# Mutating a minibinder against a Micromonospora DUF4158 domain-containing protein

Target sequence: MTTIEQLERDVWPDPGPDDSFLVRRCTELRRKPLAEFTVEDLRIMFGQQIGVPALLPLAVQVLLCDPLAEGDYYPGDLLSNVLRLPDSAWSSRRAERKRLASVLAELVAGPPFSDPDLRPRDPARLLRDAIVRFLNR

Starting binder: HIQSRKFKFRGEEYEFSWYEEDDIYHLIISNGKGSVAFYLYPDLSASYETRGNFPGFDTLRLILKELKKHLNDEEKKIFVLLIKAFLQFYR

The predicted pose of the binder on its target:
């Protein structure tokens, strides 16, 4: 029953009919039990950087099991958003960051990411480069 | 050379055209009353423009989700690049 709204002690106003999808959805997700979050829910919230302290352990748990977990759009769309987090987001989660880094290091050591002939416009190359940057911070 | 394909979303028929010209990938989606065109440039930046009466972001994101189901494996790779760039506008 724990929600972001409860953990942050910050109640957003109810959205109106003129509010965008993202405003409505993020408000709904702030009130959603954390145990019920889907990969797409996480993708949205990390894309907006809303509720990150509460959600980061859940996102890491998902990514440790399947680093290419797919929300609505493409394999690794959650990971892509998590990799864009500022380093400060990890300050209280260094153990989780280290575990994720280990899984990602193994991921990029194998196919398709290990292929030296990946073209510059291949999504696998872009994701590999983002992972390598994450590993080197 | 432009080849269009059709799909339905919420009871309306849409067409899309997908092609490369001068190393720029074009994805054009039309509903008969308007269109949106997405461009993916060689440096992997993207832009888009709308014409006529075409749905805004709230609906367009759902249209893109449905359109994905109609793409082959190679088209999906370019779609990932385009969608990643597009979604970053709504961070």
């Amino acid at each position: 029953m724990t929600t972001i709204e409860q953990l942050e002690r910050d109640v957003w106003p109810d959205p109106g009919p003129d509010d965008s999808f993202l405003v409505r959805r993020c408000t709904e997700l702030r009130r959603k039990p954390l145990a019920e979050f889907t990969v797409e829910d996480l993708r949205i919230m990390f894309g907006q950087q809303i509720g990150v302290p509460a959600l980061l352990p859940l996102a890491v748990q998902v990514l440790l099991c399947d680093p290419l977990a797919e929300g609505d759009y493409y394999p690794g769309d959650l990971l892509s958003n998590v990799l864009r987090l500022p380093d400060s987001a990890w300050s209280s989660r260094r153990a989780e960051r280290k575990r994720l880094a280990s899984v990602l290091a193994e991921l990029v050591a194998g196919p398709p990411f290990s292929d030296p002939d990946l073209r510059p416009r291949d999504p696998a190359r872009l994701l590999r480069d983002a992972i390598v940057r994450f590993l080197n911070r | 050379h432009i080849q269009s394909r059709k799909f339905k979303f919420r009871g309306e028929e849409y067409e899309f055209s997908w092609y490369e010209e001068d190393d720029i990938y074009h994805l054009i989606i039309s509903n008969g009353k308007g269109s949106v065109a997405f461009y993916l440039y060689p440096d992997l930046s993207a832009s888009y423009e709308t014409r006529g009466n075409f749905p805004g972001f709230d609906t367009l994101r759902l249209i893109l989700k449905e359109l994905k189901k109609h793409l082959n494996d190679e088209e999906k790779k370019i779609f990932v690049l385009l969608i990643k760039a597009f979604l970053q506008f709504y961070r």

All structures and binding effects here are computed predictions, not measurements.

## 1. p.Arg61Lys and p.Lys68Arg

With p.Arg61Lys and p.Lys68Arg, predicted affinity worsens. Both sit in the binder's first helix. Residue 61 leaves target Phe21 for Asp72 and Tyr73. Arg68 keeps the salt bridge to target Glu70 but loses lysine's backbone hydrogen bonds to Asp72 and Tyr73, and its packing against Tyr73. Lysine's compact tip may fit this loop better, though neither mutation is tested alone. The starting design remains the template.

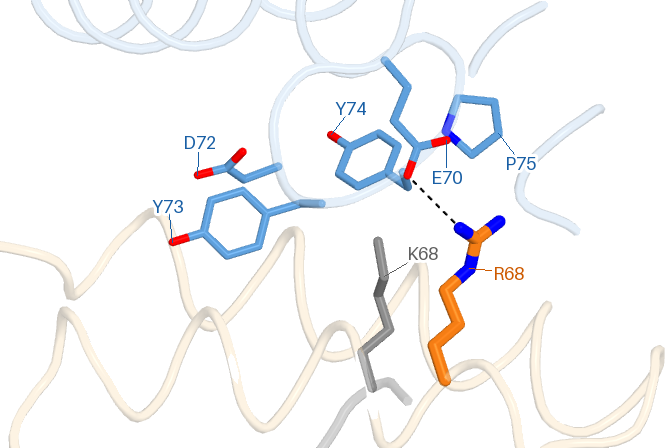
p.Lys68Arg near target Glu70, Asp72 and Tyr73, with the old side chain gray, the new one orange and target residues blue. Only one of the repeated predictions is pictured each time, with dashes for its possible hydrogen bonds; the description keeps to bonds found in a majority of the models.

## 2. p.Phe57Ile and p.Asp58Trp

After p.Phe57Ile and p.Asp58Trp, the binder shows a large predicted loss in affinity and cannot be placed reliably. In the template's first helix, Asp58 rests against target Phe21, while Phe57 makes no lasting contact. Tryptophan may be too bulky, or removing phenylalanine may disturb the fold.

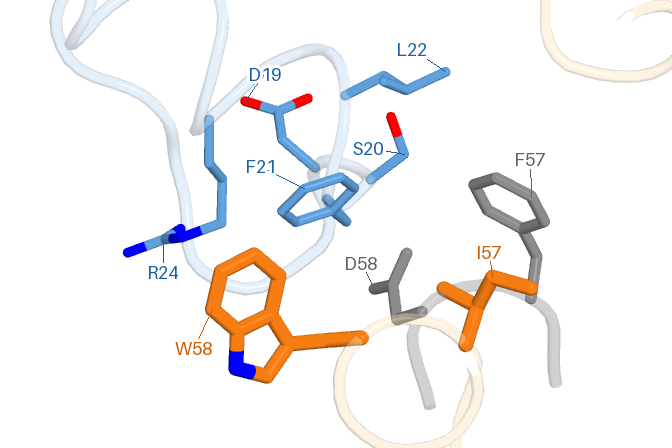
p.Asp58Trp and p.Phe57Ile near target Phe21, Leu22 and Arg24.

## 3. p.Lys65Phe

For p.Lys65Phe, modelled binding worsens. This first-helix position still touches target Asp72, but the salt bridge disappears, and binder Lys68 stops packing against target Tyr73. A neutral ring is probably a poor substitute for a positive charge beside that aspartate.

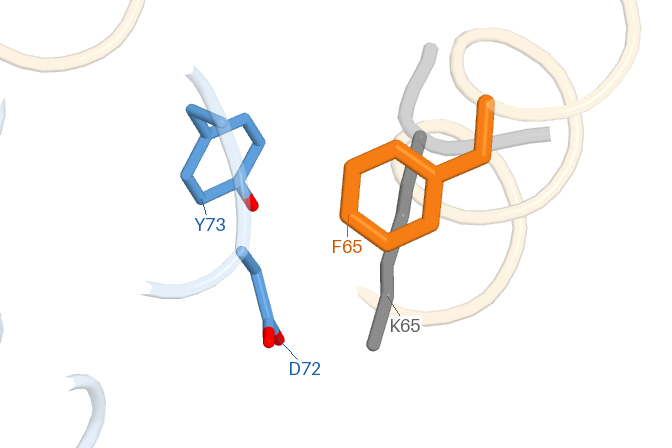
p.Lys65Phe beside target Asp72 and Tyr73.

## 4. p.Pro42Lys and p.Lys68Leu

The pair p.Pro42Lys and p.Lys68Leu is predicted to be strongly unfavorable, with no dependable bound arrangement. Leucine cannot supply Lys68's salt bridge to target Glu70 or its hydrogen bonds to the loop backbone. That is a plausible cause, but replacing Pro42, which has no stable target contact, could also unsettle its binder loop.

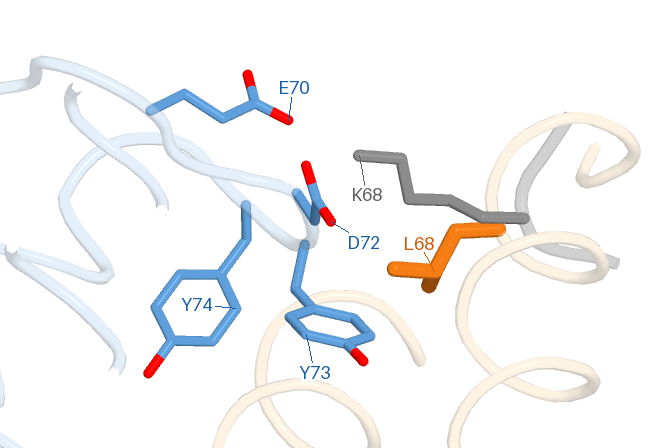
p.Lys68Leu, laid onto the earlier design's pose, near target Glu70, Asp72 and Tyr73.

## 5. p.Asp58Glu and p.Val80Ile

This variant carries p.Asp58Glu and p.Val80Ile, and the computed verdict is neutral. The longer Glu58 stays against target Phe21 and adds a salt bridge to Arg24, without evident benefit. In the second helix, Ile80 meets target Tyr74 and Pro123 just as valine does. The template is unchanged.

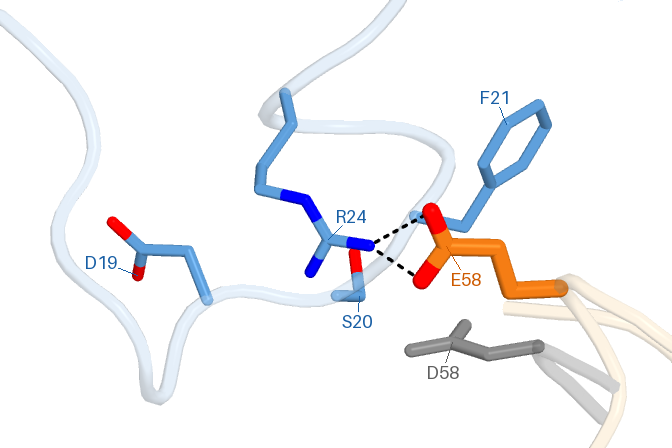
p.Asp58Glu near target Phe21 and Arg24.

## 6. p.Arg61His and p.Tyr90Asp

I expect p.Arg61His and p.Tyr90Asp to leave binding about the same. Residue 61 trades target Phe21 for Tyr73. In the binder's tail, Asp90 only grazes target Leu22 and Gln48, losing tyrosine's packing and backbone hydrogen bond. Either the original contacts matter little or the effects cancel, and neither mutation is kept.

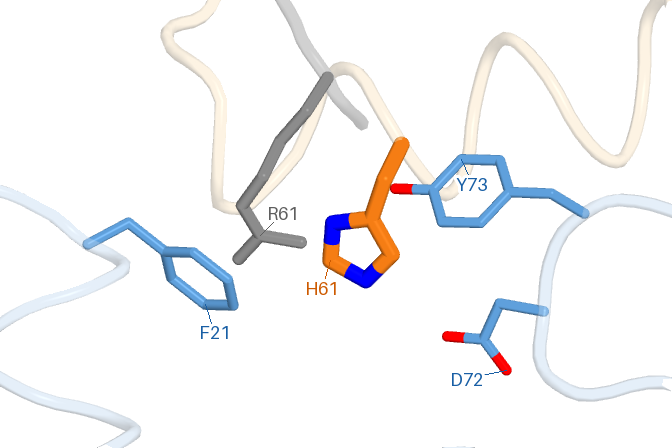
p.Arg61His among target Phe21, Asp72 and Tyr73.

## 7. p.Gly56Pro and p.Phe79Tyr

With p.Gly56Pro and p.Phe79Tyr, predicted affinity improves. Loop residue 56 has no lasting target contact either way, and second-helix residue 79 gains only a faint touch on target Tyr73. Proline might stiffen the approach to the first helix, but the contacts explain little. Both mutations enter the template.

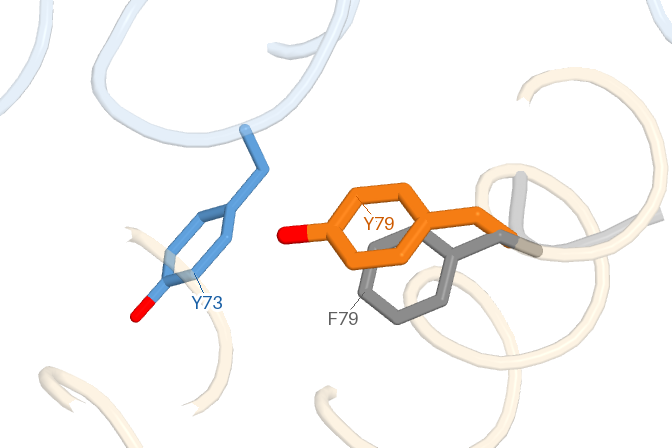
p.Phe79Tyr beside target Tyr73.

## 8. p.Tyr48Lys and p.Leu62Asp

After p.Tyr48Lys and p.Leu62Asp, the binder shows a large predicted gain in affinity. Neither position, in the fifth strand and first helix respectively, steadily touches the target before or after.

Elsewhere, target Arg121 gains a salt bridge from binder Glu20 and a backbone hydrogen bond with binder Tyr41, and binder Lys65 settles against target Tyr73. Binder Leu81 and Leu87 lose target Pro123 and Tyr73, respectively. The effect looks indirect, perhaps a change in how the binder's sheet and helices sit together. Both mutations are carried forward.

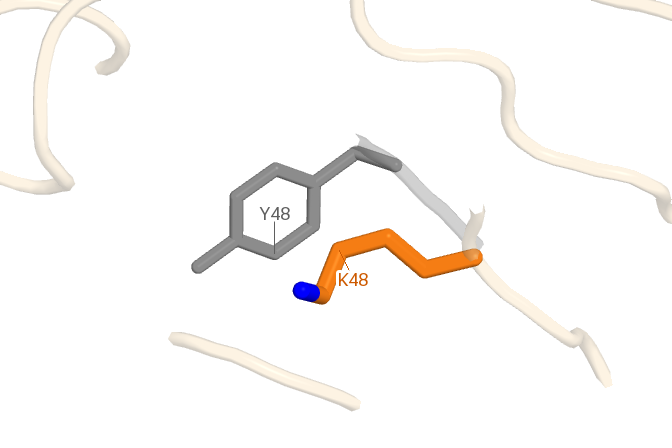
p.Tyr48Lys, with no target residue close enough to draw.

## 9. p.Asp23Glu and p.Phe57Tyr

For p.Asp23Glu and p.Phe57Tyr, modelled binding holds. Loop residue 23 keeps its backbone hydrogen bond with target Arg121. Binder Phe57 now lies against target Phe21, and tyrosine does likewise. These conservative swaps are not kept.

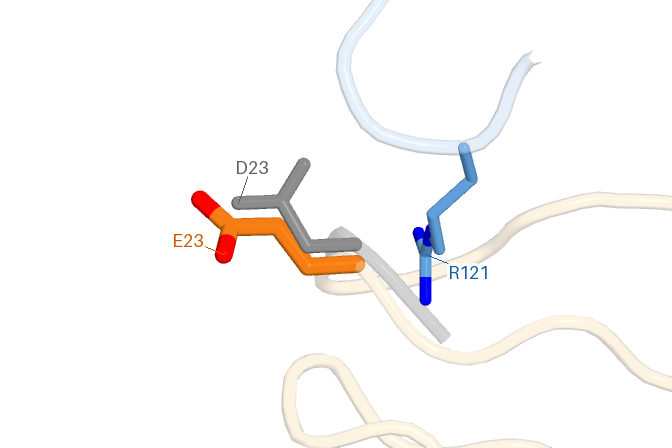
p.Asp23Glu beside target Arg121.

## 10. p.Lys77Glu

The mutation p.Lys77Glu is predicted to be unfavorable. In the second helix, Lys77 pairs with target Asp122 and leans on Pro123. Glutamate keeps the packing and finds target Arg119, but puts negative charge beside Asp122, while binder Leu81 loses target Arg121. The new salt bridge apparently cannot compensate.

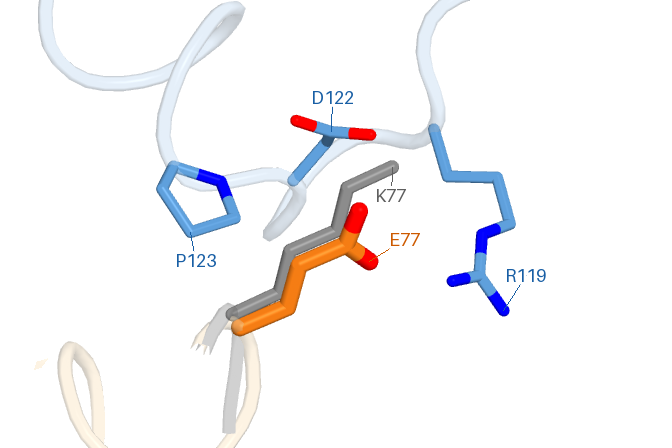
p.Lys77Glu among target Arg119, Asp122 and Pro123.

## 11. p.Asp23Ser and p.Leu44Met

This variant carries p.Asp23Ser and p.Leu44Met, and the computed verdict is neutral. Ser23 retains the backbone hydrogen bond with target Arg121, suggesting that no acid is needed here. In the fifth strand, similarly hydrophobic Met44 covers target Arg121 and Leu126 as leucine does. The template stands.

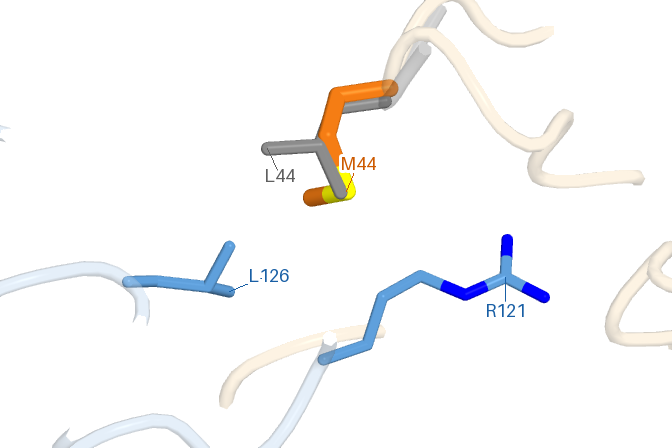
p.Leu44Met against target Arg121 and Leu126.

## 12. p.Tyr25Leu

I expect p.Tyr25Leu to leave binding roughly unchanged. This third-strand residue lies against target Arg121 either way, so an aromatic ring seems optional. Binder Tyr41 loses its backbone hydrogen bond with that arginine at no clear cost. The template keeps Tyr25.

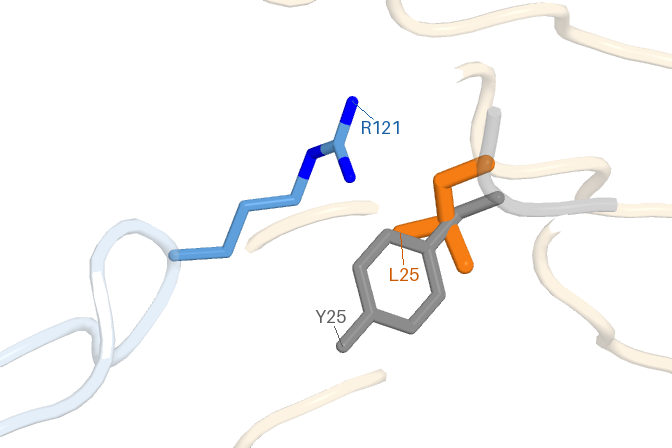
p.Tyr25Leu against target Arg121.

## 13. p.Asp58Thr

With p.Asp58Thr, predicted affinity is maintained. Both side chains only brush target Phe21 in this background, so the charge appears dispensable. Binder Tyr90 gains packing against target Leu22, but the mutation is not adopted.

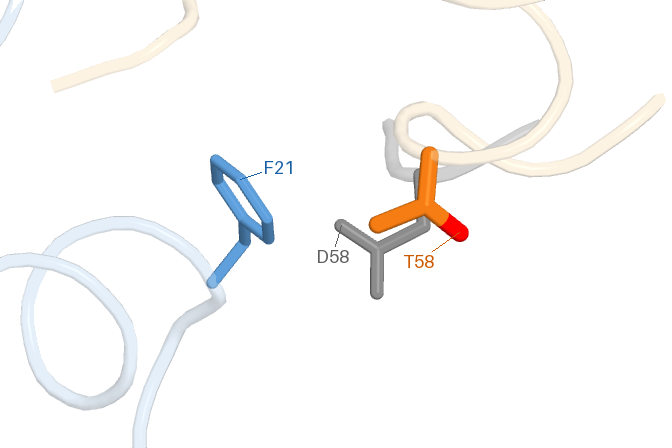
p.Asp58Thr near target Phe21.

## 14. p.Lys77Phe and p.Lys84Phe

After p.Lys77Phe and p.Lys84Phe, the binder shows a large predicted loss in affinity. Phe77 still touches target Pro123 but cannot pair with Asp122. Further along the second helix, Phe84 loses the contact that Lys84 now makes with target Leu126. The missing salt bridge fits variant 10, though both mutations may contribute.

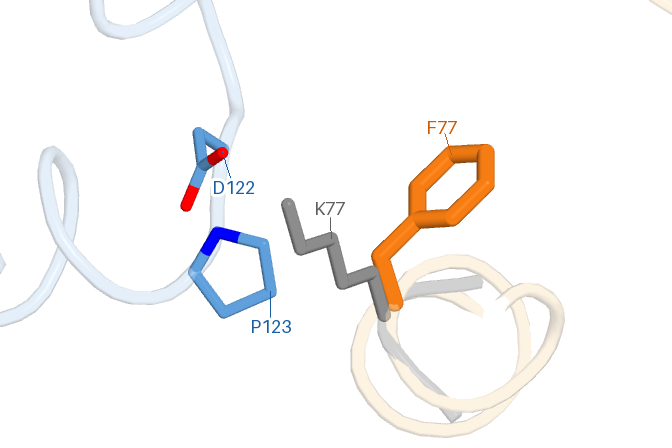
p.Lys77Phe beside target Asp122 and Pro123.

## 15. p.Tyr90Glu

For p.Tyr90Glu, modelled binding improves. The template's tyrosine only skims target Leu22, whereas glutamate rests against it. No salt bridge appears, so the benefit may come from a flexible side chain fitting better, with reach that the aspartate in variant 6 lacks. Glu90 joins the template.

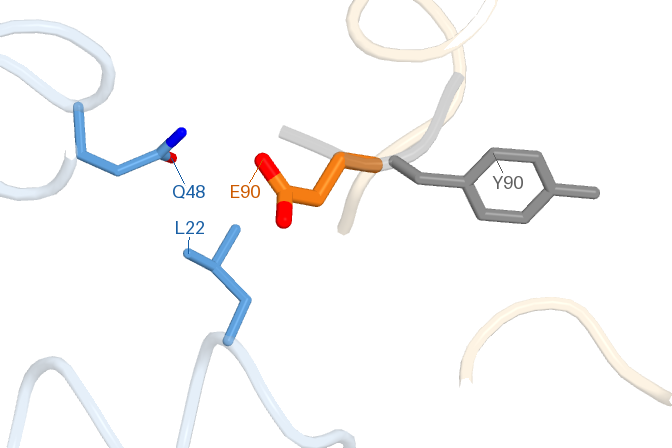
p.Tyr90Glu near target Leu22 and Gln48.

## 16. p.Tyr41Trp and p.Val80Ile

The pair p.Tyr41Trp and p.Val80Ile has no clear predicted effect. Fourth-strand residue 41 goes from a marginal touch on target Arg121 to a backbone hydrogen bond, while binder Leu81 loses that arginine. Ile80 again matches valine against target Tyr74 and Pro123. Neither mutation is kept.

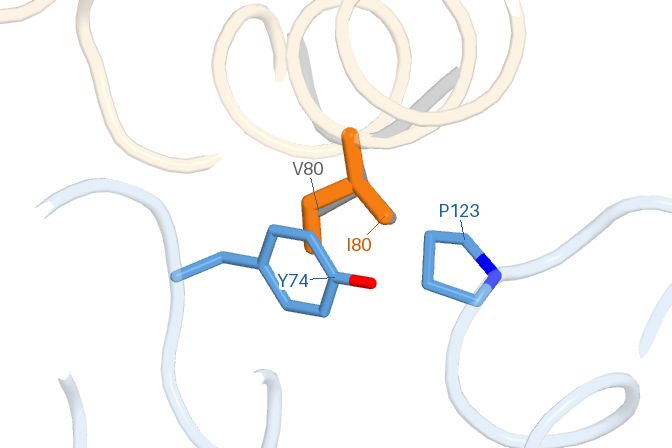
p.Val80Ile against target Tyr74 and Pro123.

## 17. p.Tyr25His and p.Phe86Leu

This variant carries p.Tyr25His and p.Phe86Leu, and the computed verdict is destabilizing for binding. His25 stays against target Arg121 and adds a hydrogen bond. Second-helix residue 86 loses a light touch on target Tyr73, and binder Asp58 loses its hydrogen bond to the target's Phe21 backbone. Histidine may be too polar, or Phe86 may support the fold; the contacts do not settle it.

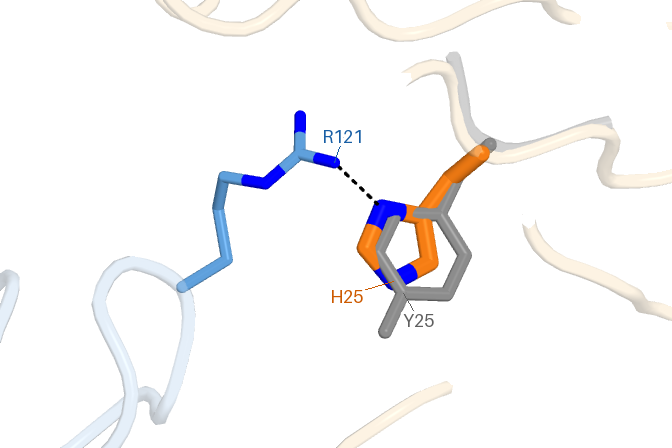
p.Tyr25His beside target Arg121.

## 18. p.Ile83Phe and p.Lys84Leu

I expect p.Ile83Phe and p.Lys84Leu to weaken binding. In the second helix, Phe83 keeps isoleucine's contacts with target Tyr73 and Tyr74, but Leu84 has only a slight hold on Leu126 and Tyr74. Binder Arg61, Leu87 and Glu90 gain contacts with target Tyr73 without rescuing the result. Leucine may lack lysine's reach, or Phe83 may crowd the site.

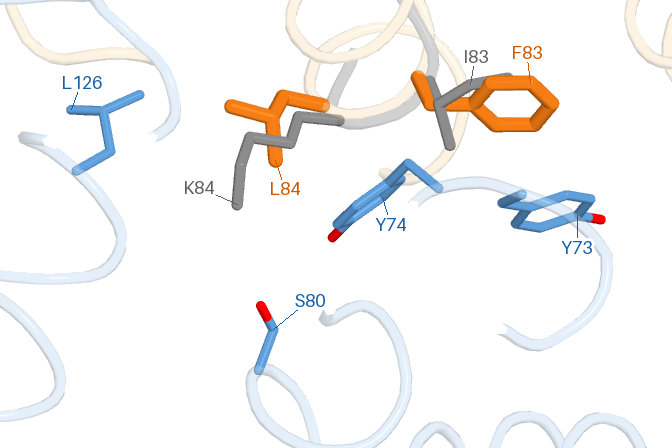
p.Ile83Phe and p.Lys84Leu near target Tyr73, Tyr74 and Leu126.

## 19. p.Lys84Arg

With p.Lys84Arg, predicted affinity is maintained. Arginine preserves the packing against target Leu126, though it approaches the like charge of the target's own Arg84. A long, flexible side chain seems to suit this position. The template keeps lysine.

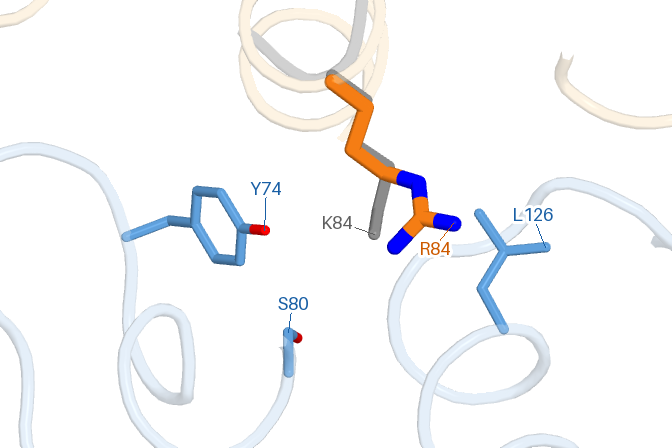
p.Lys84Arg near target Tyr74, Ser80 and Leu126.

## The final design and what this target wants

The best design comes from variant 15 and combines p.Tyr48Lys, p.Gly56Pro, p.Leu62Asp, p.Phe79Tyr and p.Tyr90Glu. It is predicted to bind far better than the start, with a confidently modelled interface.

Final binder: HIQSRKFKFRGEEYEFSWYEEDDIYHLIISNGKGSVAFYLYPDLSASKETRGNFPPFDTLRDILKELKKHLNDEEKKIYVLLIKAFLQFER

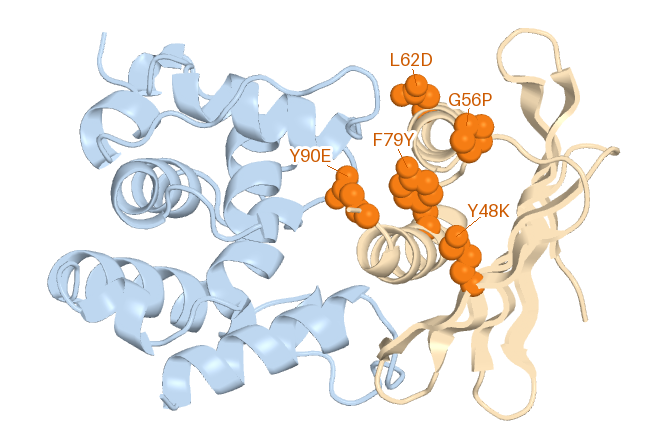
The final complex, with the target pale blue, the binder pale orange and side chains that differ from the start as orange spheres.

The predictions favor binder lysines facing the target's acidic loop residues: Lys65 at Asp72, Lys77 at Asp122 and, less directly tested, Lys68 at Glu70 and the nearby backbone. Between them, target Tyr73, Tyr74 and Pro123 take hydrophobic packing from binder Tyr79, Ile83 and valine or isoleucine at 80.

Target Arg121 is held by binder Glu20's salt bridge, backbone hydrogen bonds at 23 and 40, and packing from Leu81, tyrosine or leucine at 25, and leucine or methionine at 44. Target Leu126 suits lysine or arginine at binder position 84, and target Leu22 suits Glu90. Away from the interface, the models favor Lys48 with Asp62, and they also favor Pro56 with Tyr79, each tested only as a pair.

The predictions argue against removing the positive charge at binder position 65 or 77. Variants that replace Lys68, or put tryptophan at 58 or a hydrophobic residue at 84, also fare worse, although each carries another mutation that may share the blame.